# Fitting a minibinder to a lasso peptide biosynthesis B2 protein

This site on the lasso peptide biosynthesis B2 protein from Brevundimonas mixes leucines and aromatic rings with charged side chains and exposed backbone. A binder, here an 87-residue minibinder, has to cover oily surface without stripping water from polar groups and leaving them unpaired. All structures and binding effects below are computed rather than measured, so they may be mistaken.

Target sequence: MEDLLRLAAEELLHPTSAPDDRIPPPALPSARLPAPPPIRPTLRDVATFAVIWIDAVRRRPTLLELSHRYARRAGRRSDPEALAARVEVFRQLLPLAPWTGACLLQAELLLRFVNAAGLDADWVFGVRTFPFLAHCWLQNGDQCVSEAPETLTVYRPILVI

Starting binder: PDYLTAEQKIELMEKKNPEAVAFTILLEYELLAGDPALPKVLKKDMKEFGISVDTVVKVPAAIYKAEGAPLDEAKFKKEFEEVLAQN

Here is the predicted structure of the unmutated complex.
């Protein structure tokens, strides 16, 4: 059942791709990024985050719109140390936003923030049953980007963007 | 042989695979739980693709049936409709 539903969602979310062009969802990440250095946001980082936050909260895209916007970004890897430093800056800036929504908005904010530094990560969507729940996160190969691997073990990856 | 362009396949999928659209709507429902944008996002997709609440409810019903557990479909439908009624 879940495999059929996953294929149906992939058909909808990647409508312009031939079946052979699709990247399968990755395995659950089991590693962490390295510890970040002591680092503080610069004024440029604050301005970048503010622009990203304002745009993201105003647009509020559907999942289909997100998949079209970010199609063909999956499978890229970033230097783990650079990514860890960038994620740490994001972590310090996120509490300054007036609201940050649920995992979908937060993952988009993080992805855009790392992209602004020339970095990338896979945006992965997973589901669990009993109860049915969905979650999304970023990963860099086998490494969780913003969450601990232990929090993701209950989900089955079904889609990567 | 594949006689259709990618665009033609997309149009056929959008018109002929309501289960895929309903599953995507269910994903949005769960991914945006508690987010004030959730009603707007759901309404946008349901209106664009002509998907009813009853069609959305069929997806979790099928998942729970496949797992051997009952779903209270009326309760799920009521909760889903309450989210749609938010402004």
């Amino acid at each position: 059942m879940e495999d059929l539903l996953r294929l149906a969602a992939e058909e909808l979310l990647h409508p312009t791709s031939a079946p052979d062009d699709r990247i399968p969802p990755p395995a659950l990440p089991s590693a962490r990024l390295p510890a970040p250095p002591p680092i503080r946001p610069t004024l440029r980082d604050v301005a970048t985050f503010a622009v990203i936050w304002i745009d993201a909260v105003r647009r509020r895209p559907t999942l289909l719109e997100l998949s079209h916007r970010y199609a063909r970004r999956a499978g890229r890897r970033s230097d783990p140390e650079a990514l860890a430093a960038r994620v740490e800056v994001f972590r310090q800036l996120l509490p300054l936003a007036p609201w940050t929504g649920a995992c979908l908005l937060q993952a988009e904010l993080l992805l855009r923030f790392v992209n602004a530094a020339g970095l990338d990560a896979d945006w992965v969507f997973g589901v669990r049953t009993f109860p049915f729940l969905a979650h999304c996160w970023l990963q860099n190969g086998d490494q969780c980007v913003s969450e601990a691997p232990e929090t993701l073990t209950v989900y089955r990856p079904i889609l990567v963007i | 042989p594949d006689y259709l362009t990618a665009e033609q396949k997309i149009e056929l999928m959008e018109k002929k695979n309501p289960e895929a659209v309903a599953f995507t709507i269910l994903l949005e429902y769960e991914l945006l739980a508690g987010d004030p944008a959730l009603p707007k996002v759901l309404k946008k997709d349901m209106k664009e693709f002509g998907i009813s609440v009853d069609t959305v409810v069929k997806v979790p019903a099928a998942i729970y049936k496949a797992e051997g557990a009952p779903l209270d479909e009326a309760k799920f439908k009521k909760e889903f409709e309450e989210v749609l009624a938010q402004n």

Each round mutates the running best, initially the starting binder, and is judged against it.

## Round 1: asparagine 17 to glutamate

Binder Asn17 sits in a loop with no lasting target contact. The mutation is predicted to be harmless but no improvement, so it is dropped. The binder shifts, yet Glu17 also finds no partner, which suggests that the new charge stays in water.

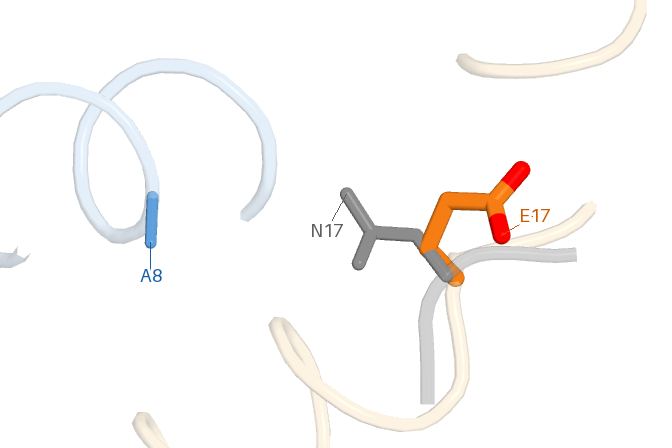
Asparagine 17 to glutamate with target Ala8, showing the old side chain in gray, the new one in orange and the target in blue. Each close-up shows one of several predicted models, with close polar atoms joined by dashes; some don't hold up in repeat predictions, and the text doesn't count them.

## Round 2: leucine 31 to glutamine

Leu31, on the binder's second helix, nestles among target Cys103, Leu104, Phe125, Ala134, His135 and Cys136. Glutamine is predicted to be very harmful and is rejected. No reliable bound arrangement emerges. The likely cause is the cost of burying a polar amide in a largely nonpolar pocket.

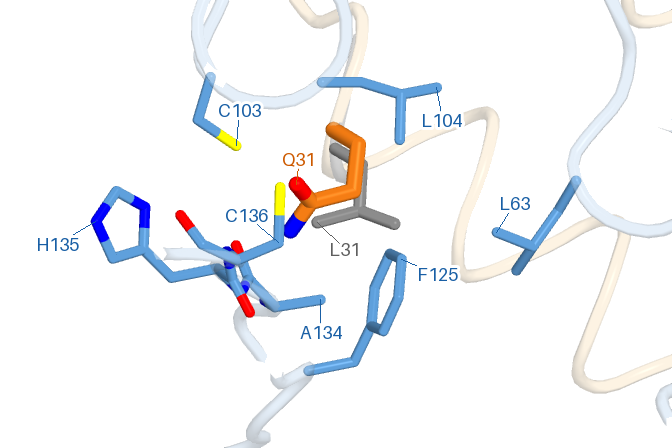
Leucine 31 to glutamine, overlaid on the earlier pose, with target Leu104, Phe125, Ala134 and Cys136.

## Round 3: phenylalanine 23 to leucine, lysine 44 to threonine

Binder Phe23, on the second helix, touches target Leu5, Ala9, Phe132 and Ile158. Lys44, on the third, meets target Thr62 and forms a salt bridge with Glu65. Together the mutations are predicted to be harmful, and neither is kept.

In a shifted pose, Leu23 reaches only target Leu5 and Ala8, while Thr44 keeps Thr62 but loses the bridge. Binder Tyr3 gains contacts that apparently cannot compensate. The missing ring, the missing charge or both could be responsible.

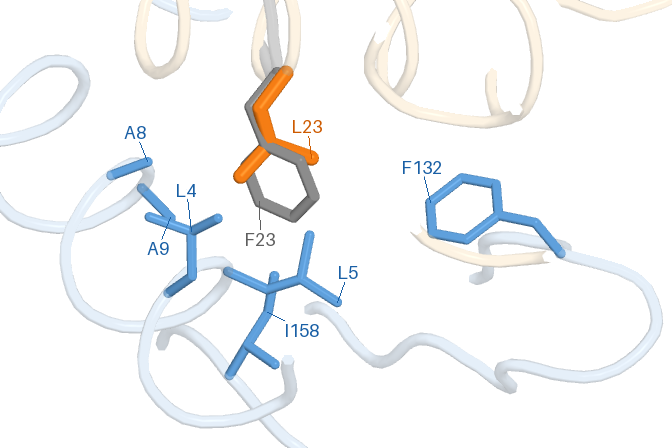
Phenylalanine 23 to leucine, with target Leu5, Ala8, Phe132 and Ile158.

## Round 4: aspartate 35 to asparagine

The binder's loop residue Asp35 forms a salt bridge with target Arg60. Removing its charge is predicted to be harmless, and the running best stands. Asn35 has no regular partner, but the binder moves and its Pro1 and Tyr3 engage target Arg59. Those gains may offset the loss, or the bridge may be worth little.

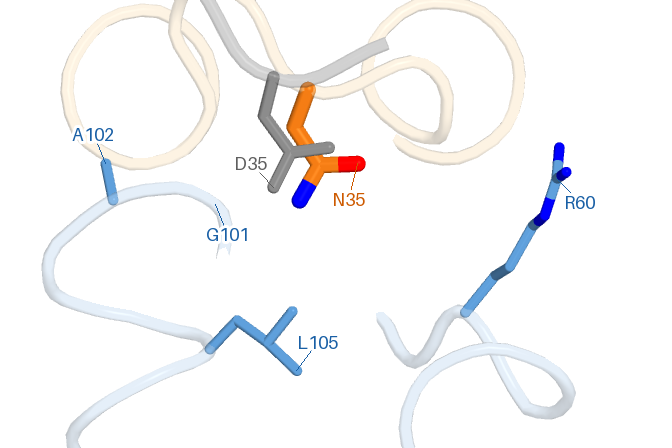
Aspartate 35 to asparagine, with target Arg60, Gly101, Ala102 and Leu105.

## Round 5: valine 21 to isoleucine

Val21, on the binder's second helix, rests against target Leu12. The predicted effect is neutral, so valine stays. Ile21 loses that contact as the pose changes. Binder Leu4 gains backbone hydrogen bonds to target Ile158 and Val160, while binder Tyr64 leaves target Phe130, perhaps an even trade.

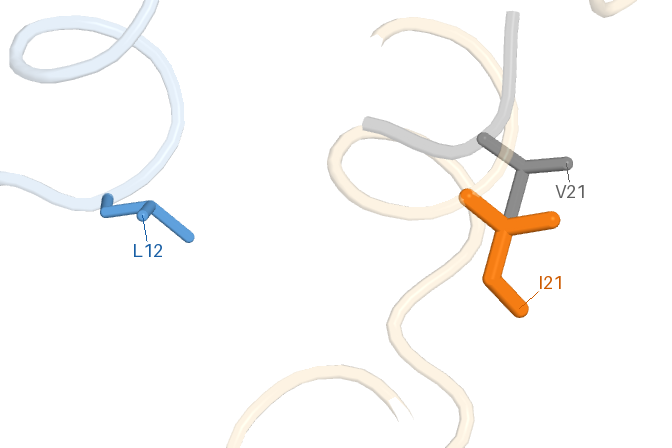
Valine 21 to isoleucine, with target Leu12.

## Round 6: leucine 32 to asparagine

Binder Leu32, also on the second helix, touches target Leu104. Asparagine is predicted to be harmless, though it is not adopted. In an adjusted pose it still meets Leu104 and adds a hydrogen bond to target Arg60. Unlike position 31, this seems to be a rim position where an amide can find a partner.

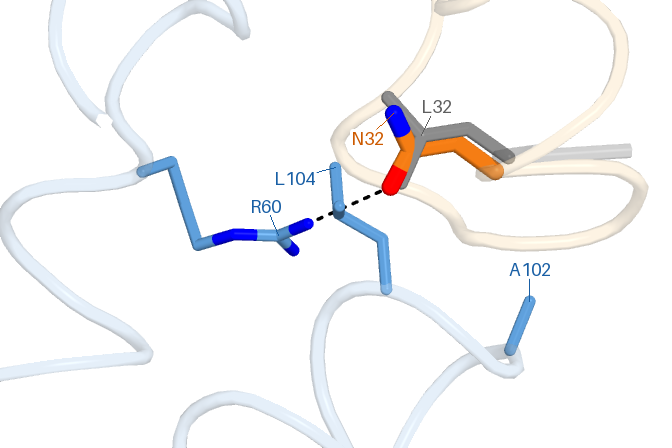
Leucine 32 to asparagine, with target Arg60, Ala102 and Leu104.

## Round 7: glutamate 30 to lysine

Glu30, on the binder's second helix, lies against target Phe132 and Ala134. Reversing the charge is predicted to make little difference, and glutamate remains. Lys30 touches the same residues despite a shift, suggesting that this contact uses the side chain's carbon stem more than its charged tip.

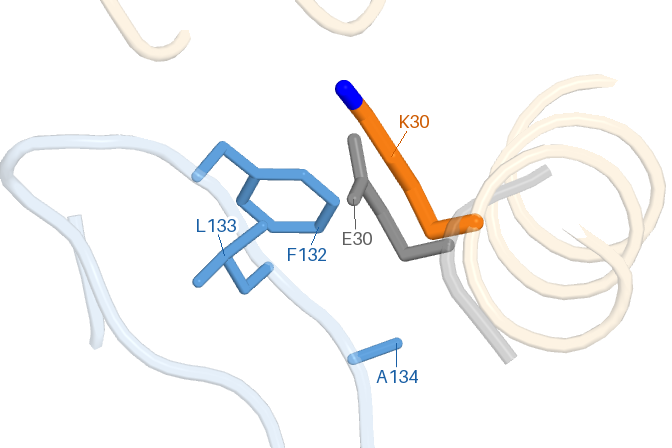
Glutamate 30 to lysine, with target Phe132, Leu133 and Ala134.

## Round 8: valine 21 to alanine, glutamate 67 to lysine

Binder Val21 touches target Leu12. Glu67, on the binder's fourth helix, meets target Thr129 and Phe130 and lies near the like-charged Glu2. The pair is predicted to be harmless, with no gain to carry forward.

Ala21 loses Leu12, while Lys67 keeps Phe130 and hydrogen bonds to Thr129. Relief of repulsion might balance the lost packing, or both effects might be small.

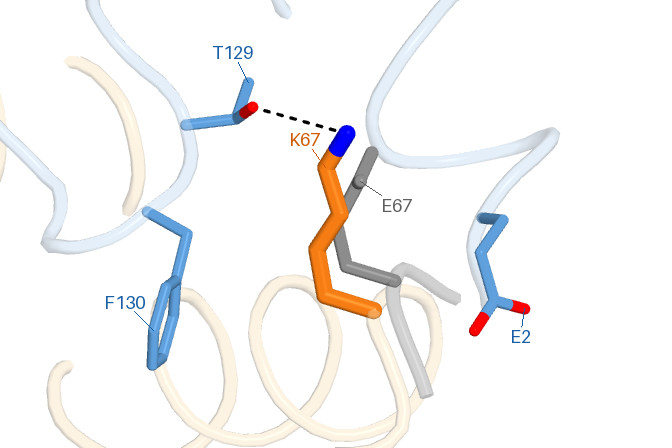
Glutamate 67 to lysine, with target Glu2, Thr129 and Phe130.

## Round 9: glutamate 28 to threonine, valine 41 to methionine

Glu28, on the binder's second helix, leans on target Leu63 and hydrogen bonds to its backbone. Val41, on the third, touches target Thr62. This combination is predicted to be severely harmful and is discarded.

Thr28 only grazes Leu63 and loses the hydrogen bond, whereas Met41 keeps Thr62 and adds target Arg60. Threonine is probably too short to reach the backbone, although methionine's share of the damage cannot be separated.

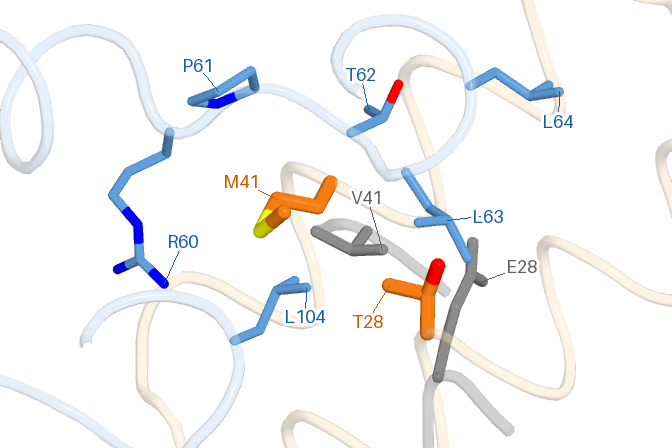
Glutamate 28 to threonine and valine 41 to methionine, with target Arg60, Thr62 and Leu63.

## Round 10: alanine 6 to tyrosine, glutamate 28 to valine

Ala6, on the binder's first helix, has no consistent contact, while Glu28 holds the backbone of target Leu63. The mutations are predicted to be strongly harmful, leaving the running best unchanged.

Tyr6 reaches target Leu64, but Val28 loses touch with the target, and binder Thr24 and Val41 leave target Leu63 and Thr62, respectively. Losing Glu28 is the common thread with round 9, which implicates its hydrogen bond, though neither round isolates it.

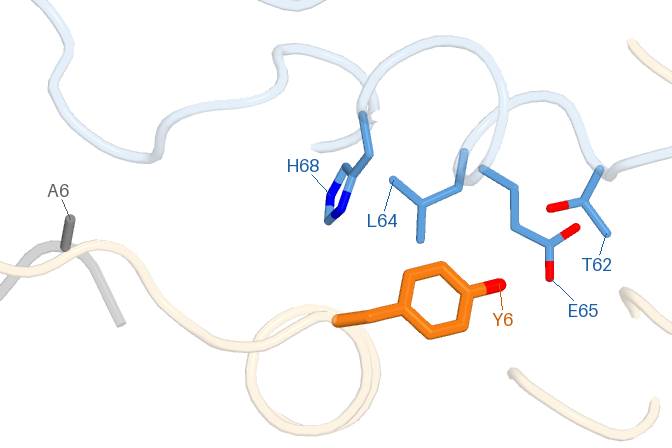
Alanine 6 to tyrosine, the old binder overlaid on the new pose, with target Thr62, Leu64, Glu65 and His68.

## Round 11: isoleucine 63 to phenylalanine

Binder Ile63, on the fourth helix, contacts target Leu5 and Phe132. The larger residue is predicted to be harmless but is not retained. Phe63 keeps Phe132 and exchanges Leu5 for target Thr129, so the ring seems to move the contact without improving it.

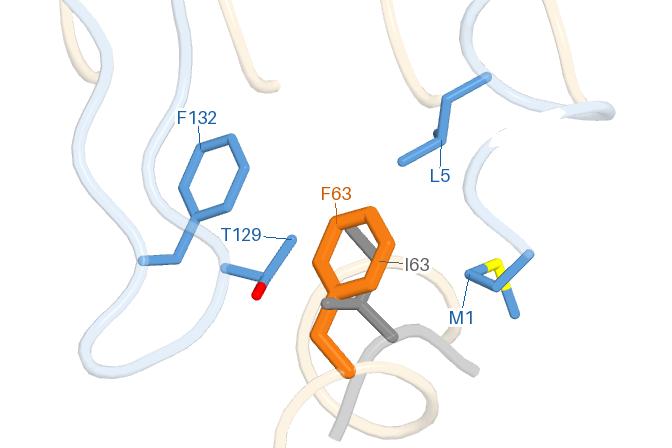
Isoleucine 63 to phenylalanine, with target Met1, Leu5, Thr129 and Phe132.

## Round 12: isoleucine 10 to arginine, alanine 74 to glutamate

Neither Ile10, on the binder's first helix, nor Ala74, on its fifth, stays in contact with the target. The pair is predicted to be helpful, and both mutations enter the running best.

Arg10 and Glu74 make no stable contact either, though the pose shifts and binder Val41 gains target Arg60. The contacts do not clearly explain the improvement, and neither mutation can be credited alone.

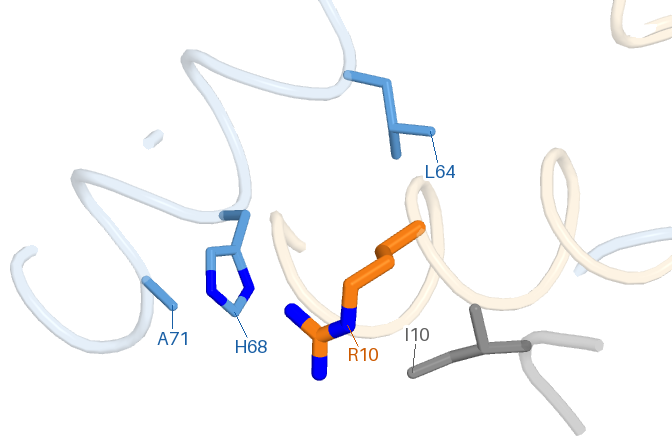
Isoleucine 10 to arginine, the old binder overlaid on the new pose, with target Leu64, His68 and Ala71.

## Round 13: lysine 9 to phenylalanine

Lys9, on the binder's first helix, has no regular target partner. Phenylalanine is predicted to be helpful and joins the running best.

Its ring settles against target Leu63, Leu64, Ser67 and Leu159. As the binder shifts, its Leu4 and Ala6 form backbone hydrogen bonds with target Val160, which binder Tyr3 also touches. The ring probably covers a leucine-rich patch poorly suited to lysine, and may help seat the binder's N-terminus along the target strand.

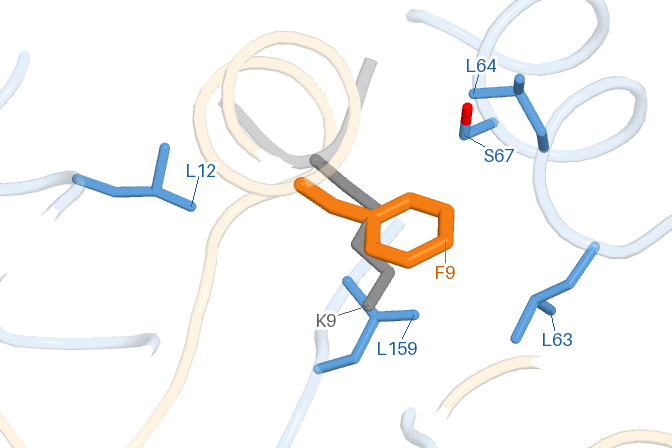
Lysine 9 to phenylalanine, with target Leu63, Leu64, Ser67 and Leu159.

## Round 14: phenylalanine 9 to leucine

Binder Phe9 now spans target Leu63, Leu64, Ser67 and Leu159. Swapping in leucine is predicted to be harmful, so phenylalanine stays. Leu9 reaches only Leu159. Being hydrophobic is apparently not enough here, and the ring's reach and broad face seem to matter.

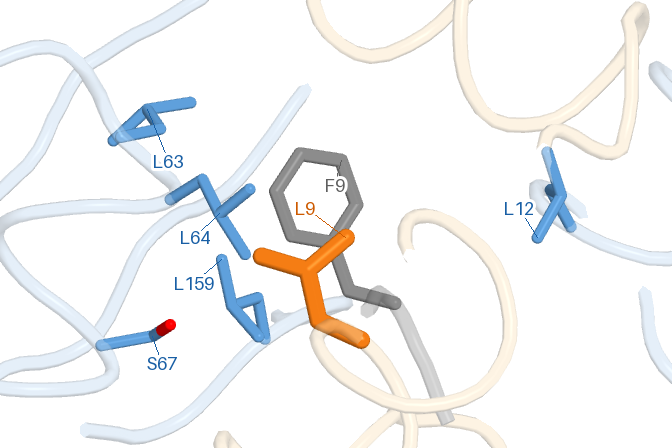
Phenylalanine 9 to leucine, with target Leu63, Leu64, Ser67 and Leu159.

## Round 15: glutamate 30 to glutamine

Binder Glu30 still rests on target Phe132 and Ala134. Neutralizing it is predicted to be harmless, without displacing the running best. Gln30 keeps those contacts and adds target Leu133, while binder Asp2 pairs with target Arg156. As with lysine, the charge at position 30 seems unimportant.

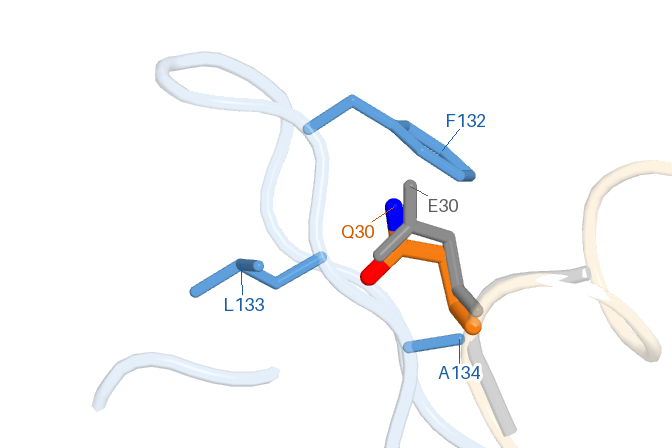
Glutamate 30 to glutamine, with target Phe132, Leu133 and Ala134.

## Round 16: isoleucine 63 to phenylalanine

In the current running best, binder Ile63 touches target Met1 and Phe132. The prediction is again neutral, and isoleucine remains. Phe63 meets target Thr129 and Phe132, while binder Glu67 stops resting on Thr129, so one contact may simply replace another.

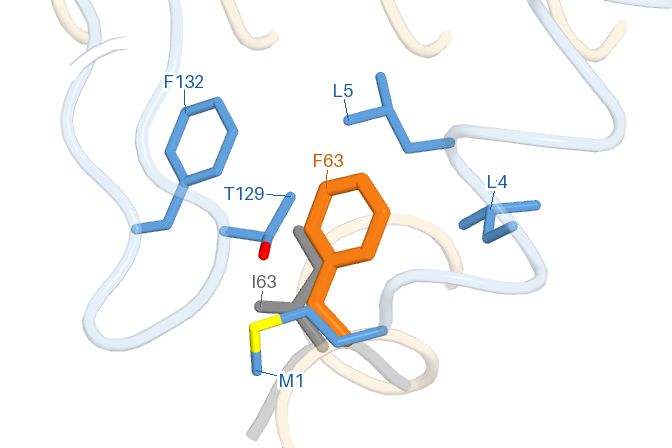
Isoleucine 63 to phenylalanine, with target Met1, Thr129 and Phe132.

## What this target wants from a binder

The best design overall comes from round 13. It carries lysine 9 to phenylalanine, isoleucine 10 to arginine and alanine 74 to glutamate, and is predicted to improve on the start, with a confidently modelled interface.

Final binder: PDYLTAEQFRELMEKKNPEAVAFTILLEYELLAGDPALPKVLKKDMKEFGISVDTVVKVPAAIYKAEGAPLDEEKFKKEFEEVLAQN

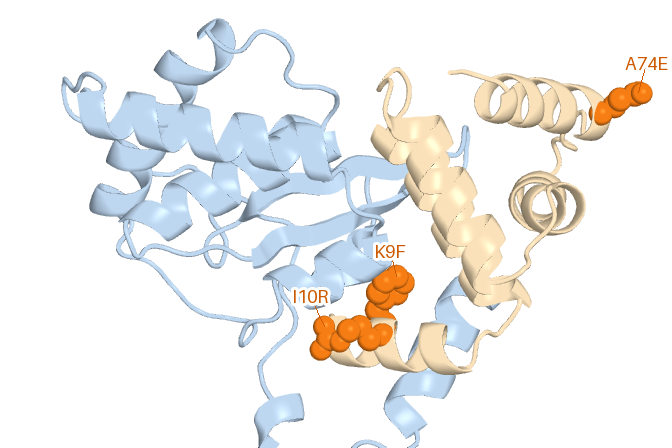
The final complex, with the target in pale blue, the binder in pale orange and side chains that differ from the start as orange spheres.

The predictions favor well-fitted hydrophobic anchors. Binder Leu31 fills the pocket around target Leu104, Phe125 and Cys136, and an aromatic ring at binder position 9 bridges target Leu63, Leu64 and Leu159. They also favor keeping binder Glu28 to bond with the backbone of target Leu63, Phe23 to cover target Phe132 and Ile158, and Lys44 to pair with target Glu65, although that evidence comes from combined mutations.

Binder Arg10 and Glu74 are favored as a pair. In the final model Arg10 lies against target Leu64 and His68 and hydrogen bonds to the backbone of Ser67, contacts absent when it is introduced. Binder positions 17, 21, 30, 32, 35, 63 and 67 tolerate the substitutions tried, without net benefit.

The predictions argue against putting a polar amide in the pocket at position 31, replacing Glu28 with a short branched residue, or trading the ring at position 9, and possibly 23, for leucine.